Designing a Minibinder Against a Bacteroides N-Acetyltransferase

A leucine at the end of a helix forms the hub of this site on an N-acetyltransferase from Bacteroides. The starting design, a 79-residue minibinder, lays its first and third helices around it.

Target sequence: MKCMPMKLKVRIFEGKSPELYLAVGHFVLSPACLRENNNYPYKSSRMFTWHVLYHEDQVVAFMPVERKLDGGYKIDNYYATPDRERGNQLLKLLKSVIKESGDETSPLRATVQKRDAGIFKYMNFITIRETKLYVMMELVRMGSDSGKQDG

Starting binder: MTFLELFELVAKEVEAIKAIAARGTDDEKEVQEVDKNVDKLKKDAEKVPDKEYADEFMDFFLPYAPVLVAKARKRAAAQ

Folding the sequences together gives this model.
């Protein structure tokens, strides 16, 4: 028997918008959220787009995405509520990010907390390298070579 | 002042403002004290050598504080 669908919604904010600050301020300004990010502060700029996951009217997770100068995209410094729903929250966010960020010519990379690597692999990210705390990963996009000219 | 010292000061003020928002307030002196503390933190942030970290961090705090104060006023008005 399937459980009732969760009422999860992703909202997308520009990296310096007032709406972003209001949505995530409680989290990025808290010691608990900082500790979940290995004591590294959250970063934003006009090059960022933030995907923010709501359960009804409450923010439960977010995934900042930086547009790099070389045209690619990078996920870094994400947060999800540390409970059993963490995996589902990250999956919803990743689907949104993949849809909105990059294509076959604009790679999407991620700095992934080691505990979350399985979820990123499920969404077709592959491991590029590891550090003490993170797995650096990149999305493999399935494209068609037979019907299209490459530059 | 280091960025982590600024973070701790801001986190303390956020907790204080959240407590005010949770119970509500119609006390203008309490609101003015929040405004004063926020202004002090803005000045403290200018003393942090890593300006990019300080500026990015304060961009989250400065719009958040008045939203919490507005929630506190609405709660008191509804009581």
């Amino acid at each position: 028997m399937k459980c009732m669908p969760m009422k999860l919604k992703v909202r997308i904010f520009e990296g310096k918008s007032p709406e972003l600050y209001l949505a995530v301020g409680h989290f990025v300004l808290s010691p608990a959220c900082l500790r979940e990010n290995n004591n590294y502060p959250y970063k934003s700029s006009r090059m960022f787009t933030w995907h923010v996951l709501y359960h009804e009217d409450q923010v439960v997770a977010f995934m900042p995405v930086e547009r790099k100068l070389d045209g690619g995209y990078k996920i870094d410094n994400y947060y999800a509520t540390p409970d059993r729903e963490r995996g589902n929250q990250l999956l919803k966010l990743l689907k949104s990010v993949i849809k909105e960020s990059g294509d076959e010519t604009s790679p999407l990379r991620a700095t992934v907390q080691k505990r979350d690597a399985g979820i990123f692999k499920y969404m077709n990210f592959i491991t590029i390298r590891e550090t003490k705390l993170y797995v650096m990963m990149e999305l493999v996009r399935m494209g068609s070579d037979s019907g299209k000219q490459d530059g | 002042m280091t960025f982590l010292e600024l973070f701790e000061l801001v986190a303390k003020e956020v907790e204080a403002i959240k407590a005010i928002a949770a119970r509500g307030t119609d006390d203008e002196k309490e609101v003015q004290e929040v405004d004063k503390n926020v202004d002090k933190l803005k000045k403290d942030a200018e003393k942090v050598p890593d300006k990019e970290y300080a500026d990015e961090f304060m961009d989250f705090f400065l719009p958040y504080a008045p939203v919490l104060v507005a929630k506190a006023r609405k709660r008191a008005a509804a009581q």

All structures and outcomes here are computed, so each verdict comes from a prediction and none from an experiment.

That leucine, the target's Leu29, lies between a helical stretch bearing Tyr21, Leu22, Gly25 and His26 and a region bearing Pro31, Leu34 and the loop from Asn39 to Lys43. Each step makes one or more replacements in the binder and ranks the variant against the current lead, which at first is the starting design. Replacements are carried forward only when the variant comes out ahead.

1. What follows from Val14→Asp with Phe60→Arg, when the valine in helix 1 touches the target's Leu29 and the phenylalanine in helix 3 sits among its Tyr21, Val24, Val28, Leu29, Ser44 and Trp50? The pair comes out far behind in the prediction, and the binder can no longer be placed reliably. Burying charges on a largely nonpolar surface is probably costly, though neither replacement can be blamed alone.

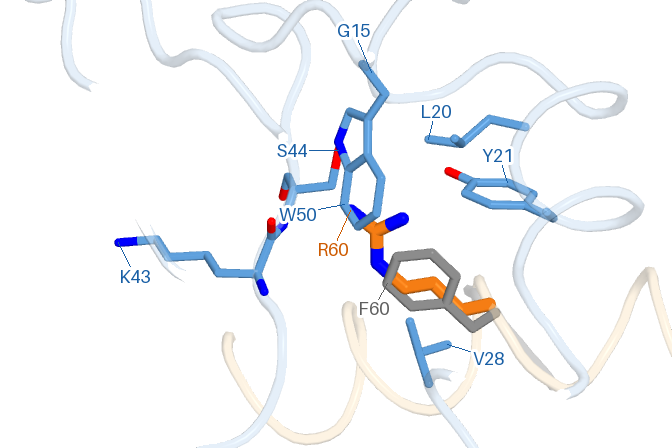
Phe60→Arg is shown near the target's Tyr21, Val28 and Trp50, with the old side chain gray, the new one orange and target residues blue. In every panel, a dashed line is a polar contact in that particular model; the text counts only contacts that most of the models share.

2. How does the binder fare with Ala11→Ser and Glu56→Tyr, where the alanine in helix 1 meets the target's Pro31 and the glutamate in helix 3 lies along its Lys43? It comes out about level, and the current lead stands. Ser11 only grazes the target's Leu29, while Tyr56 still rests against the target's Lys43. A ring can plausibly cover the lysine's carbon chain much as glutamate does.

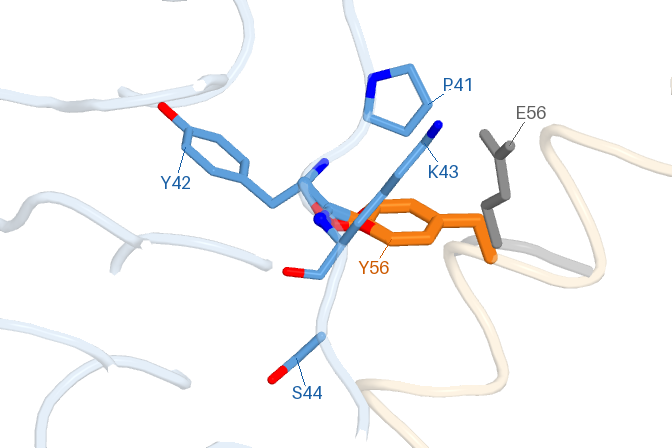
Glu56→Tyr is shown beside the target's Pro41, Tyr42, Lys43 and Ser44.

3. What does Phe61→Ser do, removing a helix 3 ring that leans on the target's Leu29? The prediction is about even. Ser61 just brushes the target's Tyr21, Val28 and Leu29. Elsewhere the binder's Tyr53 gains a hydrogen bond to the backbone of target Pro41, while its Glu52 loses a salt bridge to target Lys43. The ring appears dispensable, perhaps because such shifts offset its loss.

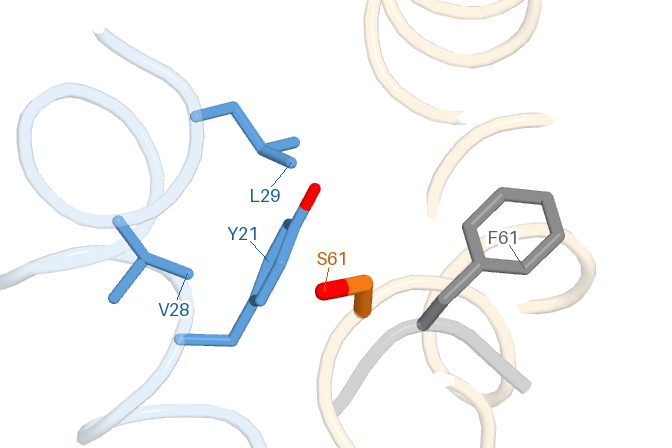
Phe61→Ser appears with the target's Tyr21, Val28 and Leu29.

4. And if the same ring on the target's Leu29 gives way to an acid, Phe61→Glu? This variant comes out far behind, with no dependable predicted arrangement on the target. Since serine is tolerated, losing the ring is unlikely to be the cause. More probably, a carboxylate pays heavily for shedding water beside the leucine.

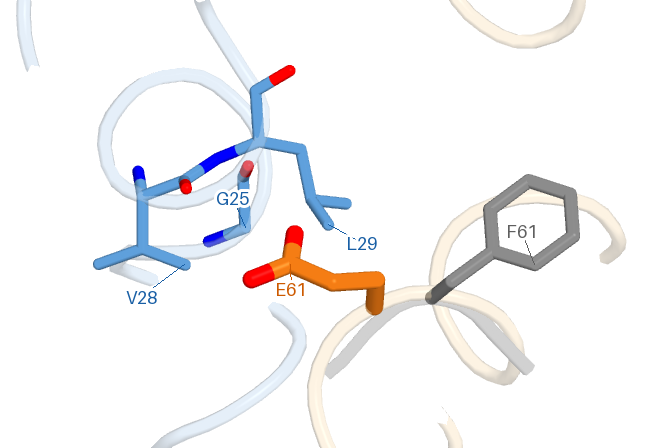
Phe61→Glu is drawn near the target's Gly25, Val28 and Leu29.

5. What is the effect of Phe60→Pro, which replaces the ring lodged among the target's Tyr21, Val24, Val28, Leu29 and Trp50? The prediction puts it far behind and settles on no trustworthy complex. Proline has little reach and lacks the backbone NH that a helix uses for hydrogen bonding, so it may both uncover this patch and distort helix 3.

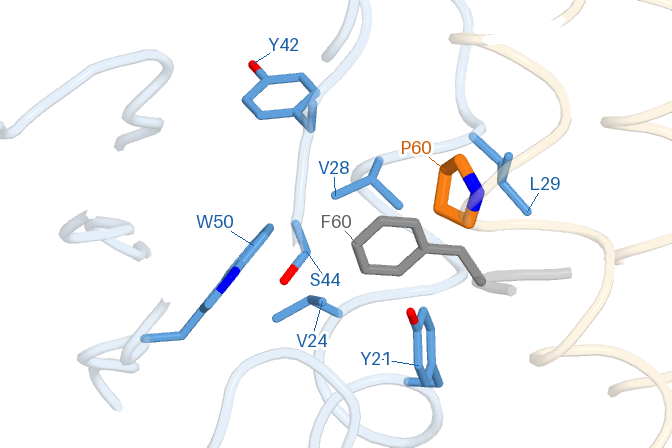
Phe60→Pro is shown among the target's Tyr21, Val24, Val28, Leu29 and Trp50.

6. How does Phe61→Trp compare, enlarging the ring that touches the target's Leu29? It finishes about level and is set aside. Trp61 keeps the leucine contact, and the binder's Val67 reaches target Pro18, but its Ala11 leaves target Pro31. With serine and tryptophan both accepted, size seems to matter less here than avoiding a negative charge.

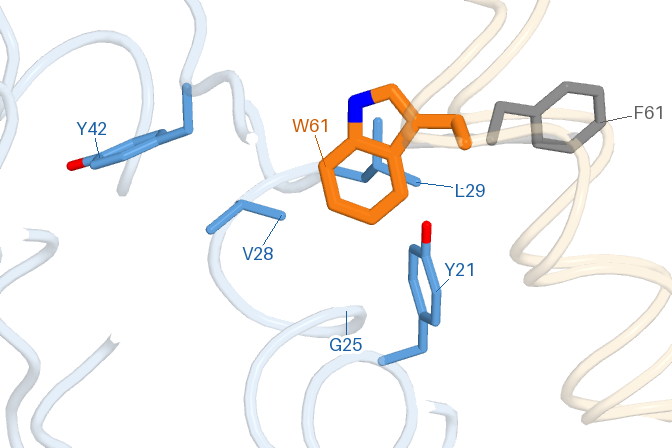
Phe61→Trp appears beside the target's Tyr21, Gly25, Val28 and Leu29.

7. What happens with Lys18→Glu, a charge reversal in helix 1 where the lysine only skims the target's His26? The variant comes out far ahead in the prediction and becomes the current lead. Glu18 lies against the histidine and hydrogen bonds to it. The binder's Tyr64 also gains a hydrogen bond to that histidine's backbone and a contact with target Tyr21, although its Glu52 loses the salt bridge to target Lys43. A carboxylate is a good acceptor for a histidine NH, and the pairing probably helps seat both helices.

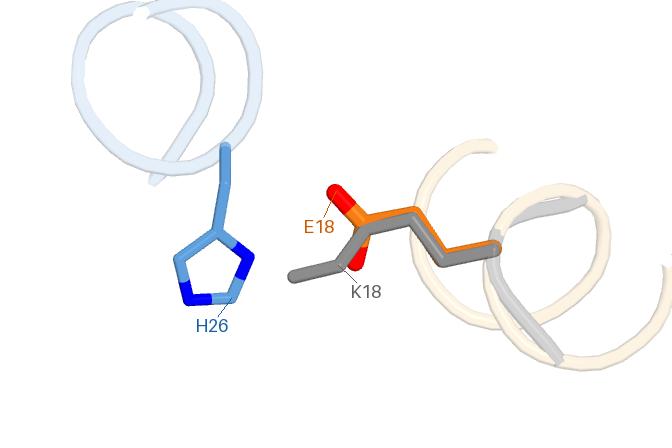
Lys18→Glu is shown with the target's His26.

8. Does Leu4→His change anything, given that this leucine near the start of helix 1 rests on the target's Asn39? The two designs come out about even, so the leucine stays. His4 makes no lasting contact with the target, which suggests that this touch at the edge of the site contributes little.

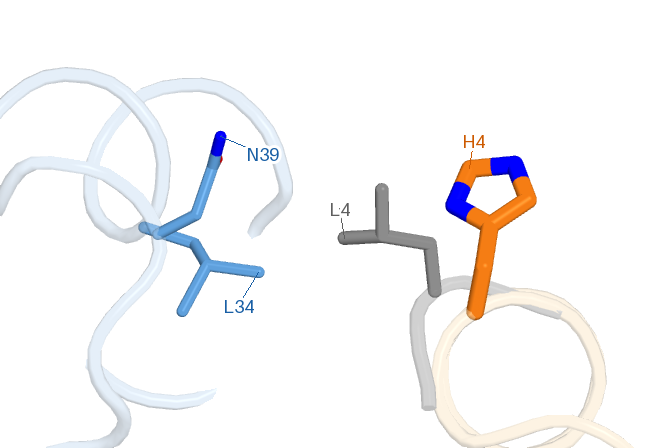
Leu4→His is drawn near the target's Leu34 and Asn39.

9. Where does Leu68→Val land, shortening a helix 3 residue that scarcely reaches the target's Leu22? It comes out behind in the prediction. Val68 has no stable target contact, and although the binder's Phe60 picks up target Lys43, its Tyr64 loses the hydrogen bond to the backbone of target His26. The leucine may act indirectly by positioning the tyrosine one helical turn away.

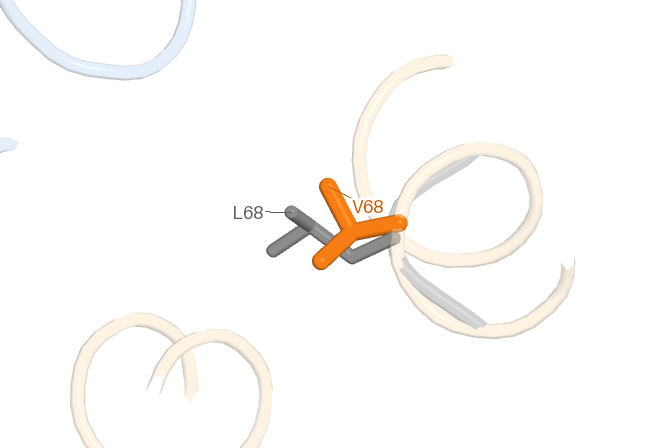
Leu68→Val is shown with no target residue near enough to be drawn.

10. What comes of Phe7→Trp, at a helix 1 ring that spans the target's Leu29, Ser30, Pro31 and Leu34? The result is about level, and the current lead is unchanged. Trp7 keeps the target's Ser30, Pro31 and Leu34 but gives up its Leu29, while the binder's Glu56 gains target Pro41. The extra ring area apparently buys nothing.

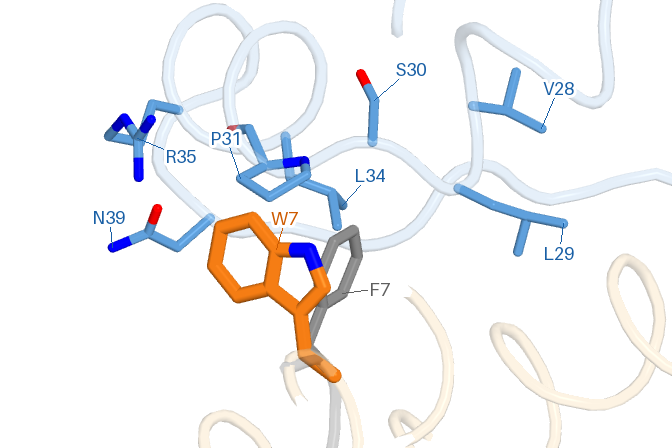
Phe7→Trp appears against the target's Leu29, Ser30, Pro31 and Leu34.

11. How does Tyr64→Phe fare, when this helix 3 tyrosine lies on the target's Tyr21, Gly25 and Leu29 and hydrogen bonds to the backbone of its His26? In the prediction it comes out behind. Phe64 retains the packing but cannot make the hydrogen bond. Because only the hydroxyl differs, that bond is the likely explanation, in agreement with step 9.

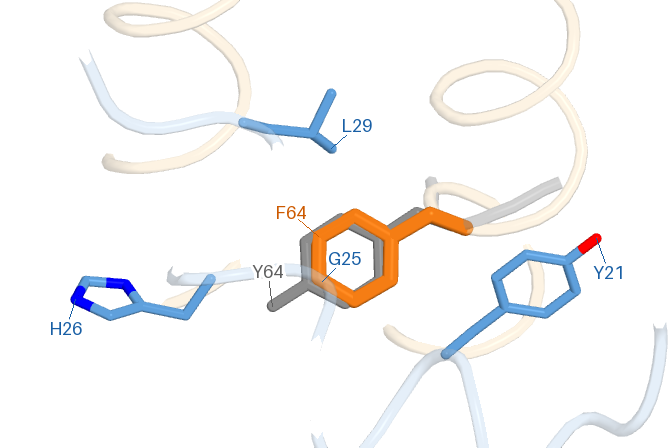
Tyr64→Phe is shown with the target's Tyr21, Gly25, His26 and Leu29.

12. What about Glu56→Asp with Phe60→Ile, where the glutamate now forms a salt bridge with the target's Lys43 and the ring meets its Tyr21, Val24, Val28 and Trp50? Together they come out ahead, and both pass into the current lead. Asp56 touches the lysine without the salt bridge, and Ile60 contacts the target's Val28, Leu29, Tyr42 and Lys43. Shorter side chains may let helix 3 fit better against the target's loop, but the credit cannot be divided between them.

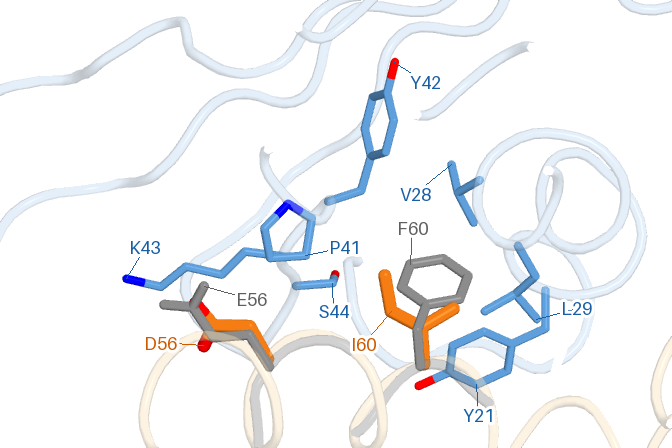
Phe60→Ile and Glu56→Asp are drawn with the target's Val28, Leu29, Tyr42 and Lys43.

13. What results from Tyr64→Glu with Val67→Trp, replacing the tyrosine bonded to the target's His26 backbone and the helix 3 valine on its Pro18 and Leu22? The variant comes out far behind, and its position on the target is too uncertain to read contacts from. Glutamate puts a charge where a ring covered nonpolar surface, and tryptophan may crowd its neighbors. Either or both could be responsible.

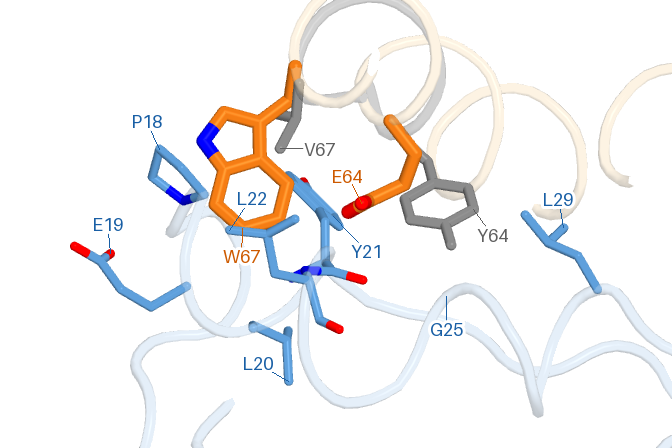
Tyr64→Glu and Val67→Trp appear near the target's Pro18, Tyr21, Leu22 and Gly25.

14. How do Glu18→Ile and Ile60→Phe rank, when the glutamate hydrogen bonds to the target's His26 and the isoleucine touches its Val28, Leu29, Tyr42 and Lys43? They come out far behind in the prediction. Ile18 still meets the histidine but cannot bond to it, and Phe60 reaches back to the target's Tyr21 and Trp50. Step 7 makes the lost hydrogen bond a likely contributor, though the returning ring may also have a cost.

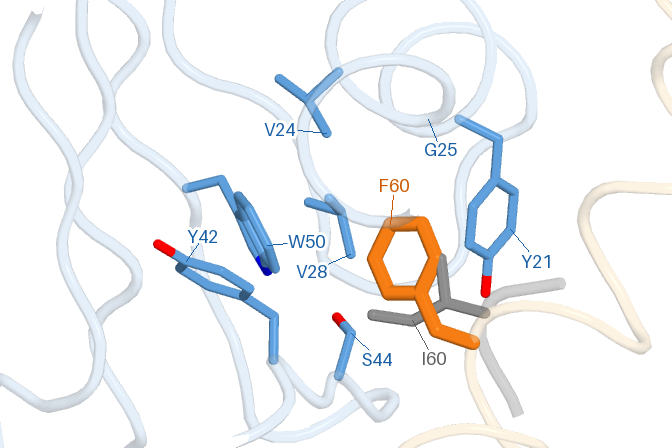
Ile60→Phe is shown among the target's Tyr21, Val28, Ser44 and Trp50.

15. What does Tyr64→Leu do, putting an aliphatic side chain where the ring covers the target's Tyr21, Gly25 and Leu29 and bonds to its His26 backbone? The design comes out far behind, with no reliable placement. As this is a larger loss than with phenylalanine, being nonpolar seems insufficient. A flat ring probably suits the shallow surface over the target's glycine.

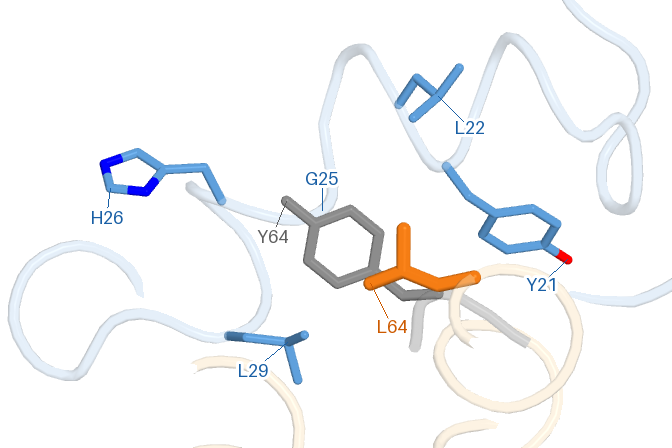
Tyr64→Leu is drawn beside the target's Tyr21, Gly25, His26 and Leu29.

16. How does the same exchange work earlier in helix 3, at Tyr53→Leu, where the ring rests on the target's Tyr40 and Pro41? It comes out behind the current lead. Leu53 keeps those partners and the binder's Phe57 gains target Pro41, but its Ile60 loses target Val28. Aromatic rings often stack well on proline, so leucine may make a poorer version of the same contact.

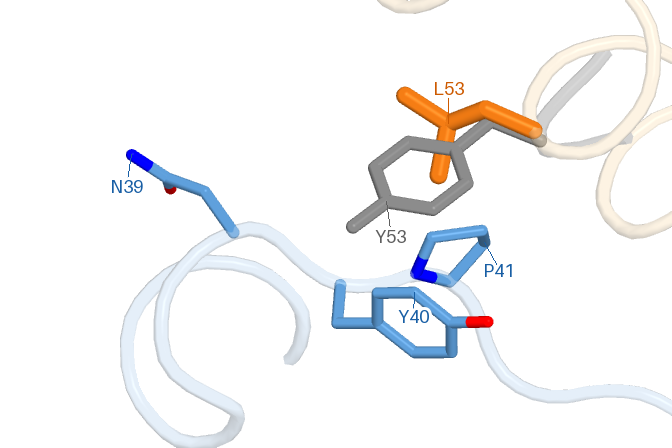
Tyr53→Leu appears with the target's Asn39, Tyr40 and Pro41.

17. What is the outcome of Phe7→Val, which puts a small branched side chain in place of the ring on the target's Leu29, Ser30, Pro31 and Leu34? It comes out far ahead in the prediction and becomes the current lead. Val7 keeps only the target's Pro31 and Leu34, but the binder's Glu8, Asp56 and Phe57 gain the target's Pro31, Pro41 and Leu34, respectively. A bulky ring here, whether phenylalanine or tryptophan, may hold the neighboring residues away from the target.

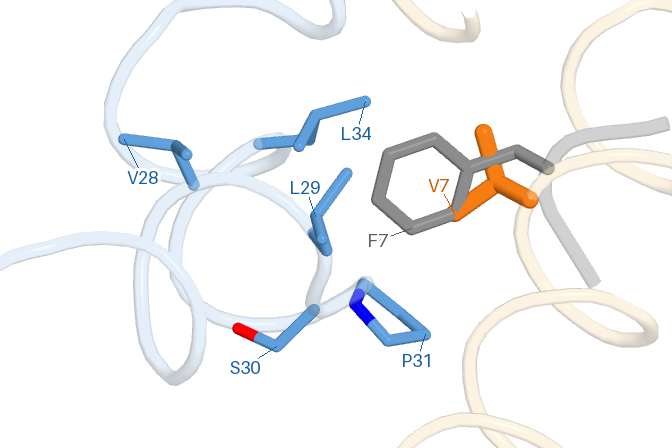
Phe7→Val is shown against the target's Leu29, Ser30, Pro31 and Leu34.

18. What follows from Phe3→Leu with Tyr64→Lys, when the helix 1 phenylalanine touches the target's Leu34 and Pro41 and the tyrosine lies over its Gly25, bonded to its His26 backbone? The pair comes out far behind, and the modelled binder shifts. Leu3 keeps only target Pro41, Lys64 lies on target Tyr21 and Leu22 without the hydrogen bond, and the binder's Val7 and Glu8 leave target Pro31. Steps 11 and 15 suggest that losing the tyrosine contributes, while the share of Leu3 is unknown.

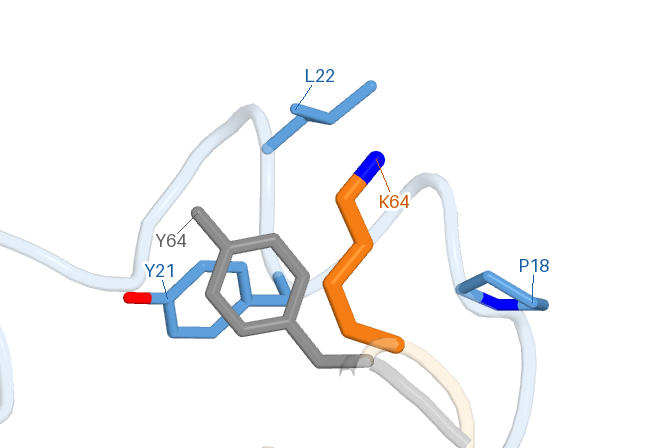
Tyr64→Lys is drawn near the target's Pro18, Tyr21 and Leu22.

19. Does Lys71→Leu alter the ranking, at a helix 3 position that only just reaches the target's Leu22? It comes out about level and is not kept. Leu71 makes the same glancing contact, so the position is probably too distant for a nonpolar side chain to add much.

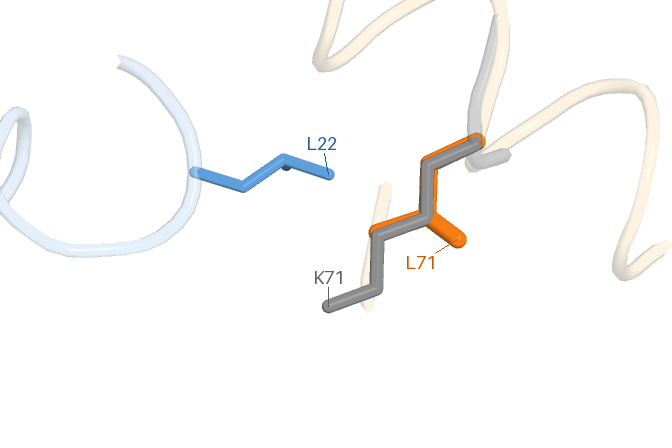
Lys71→Leu is shown with the target's Leu22.

The best design of the series is the one from step 17. It carries Phe7→Val, Lys18→Glu, Glu56→Asp and Phe60→Ile, comes out far ahead of the start in the prediction, and has a confidently modelled interface.

Its sequence: MTFLELVELVAKEVEAIEAIAARGTDDEKEVQEVDKNVDKLKKDAEKVPDKEYADDFMDIFLPYAPVLVAKARKRAAAQ

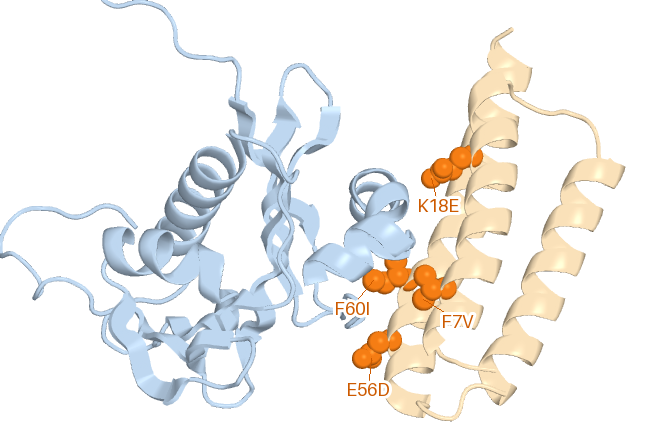
The whole final complex is shown with the target pale blue, the binder pale orange and the side chains that differ from the start as orange spheres.

Against this target, the predictions favor a nonpolar collar around the target's Leu29, supplied by the binder's Val14, Phe57, Ile60, Phe61 and Tyr64, together with hydrogen bonds to the target's His26. Glutamate at binder position 18 pairs with that histidine, and tyrosine at 64 offers both a flat ring over target Gly25 and a hydroxyl for the histidine's backbone. Position 60 calls for a nonpolar side chain compatible with a helix, with isoleucine ranking best, though it was tested only alongside Asp56. The predictions also prefer a compact valine at 7 against target Pro31 and Leu34, tyrosine over leucine at 53 against target Tyr40 and Pro41, and leucine over valine at 68.

They disfavor an acid at binder position 61, proline at 60 and every replacement tried for Tyr64. Charges at 14, 60 and 64 also look risky, although each was tested only as part of a pair. There is more freedom at 4 and 71, and at 61 among the uncharged residues tried, while enlarging the rings at 7 or 61 brings no predicted gain.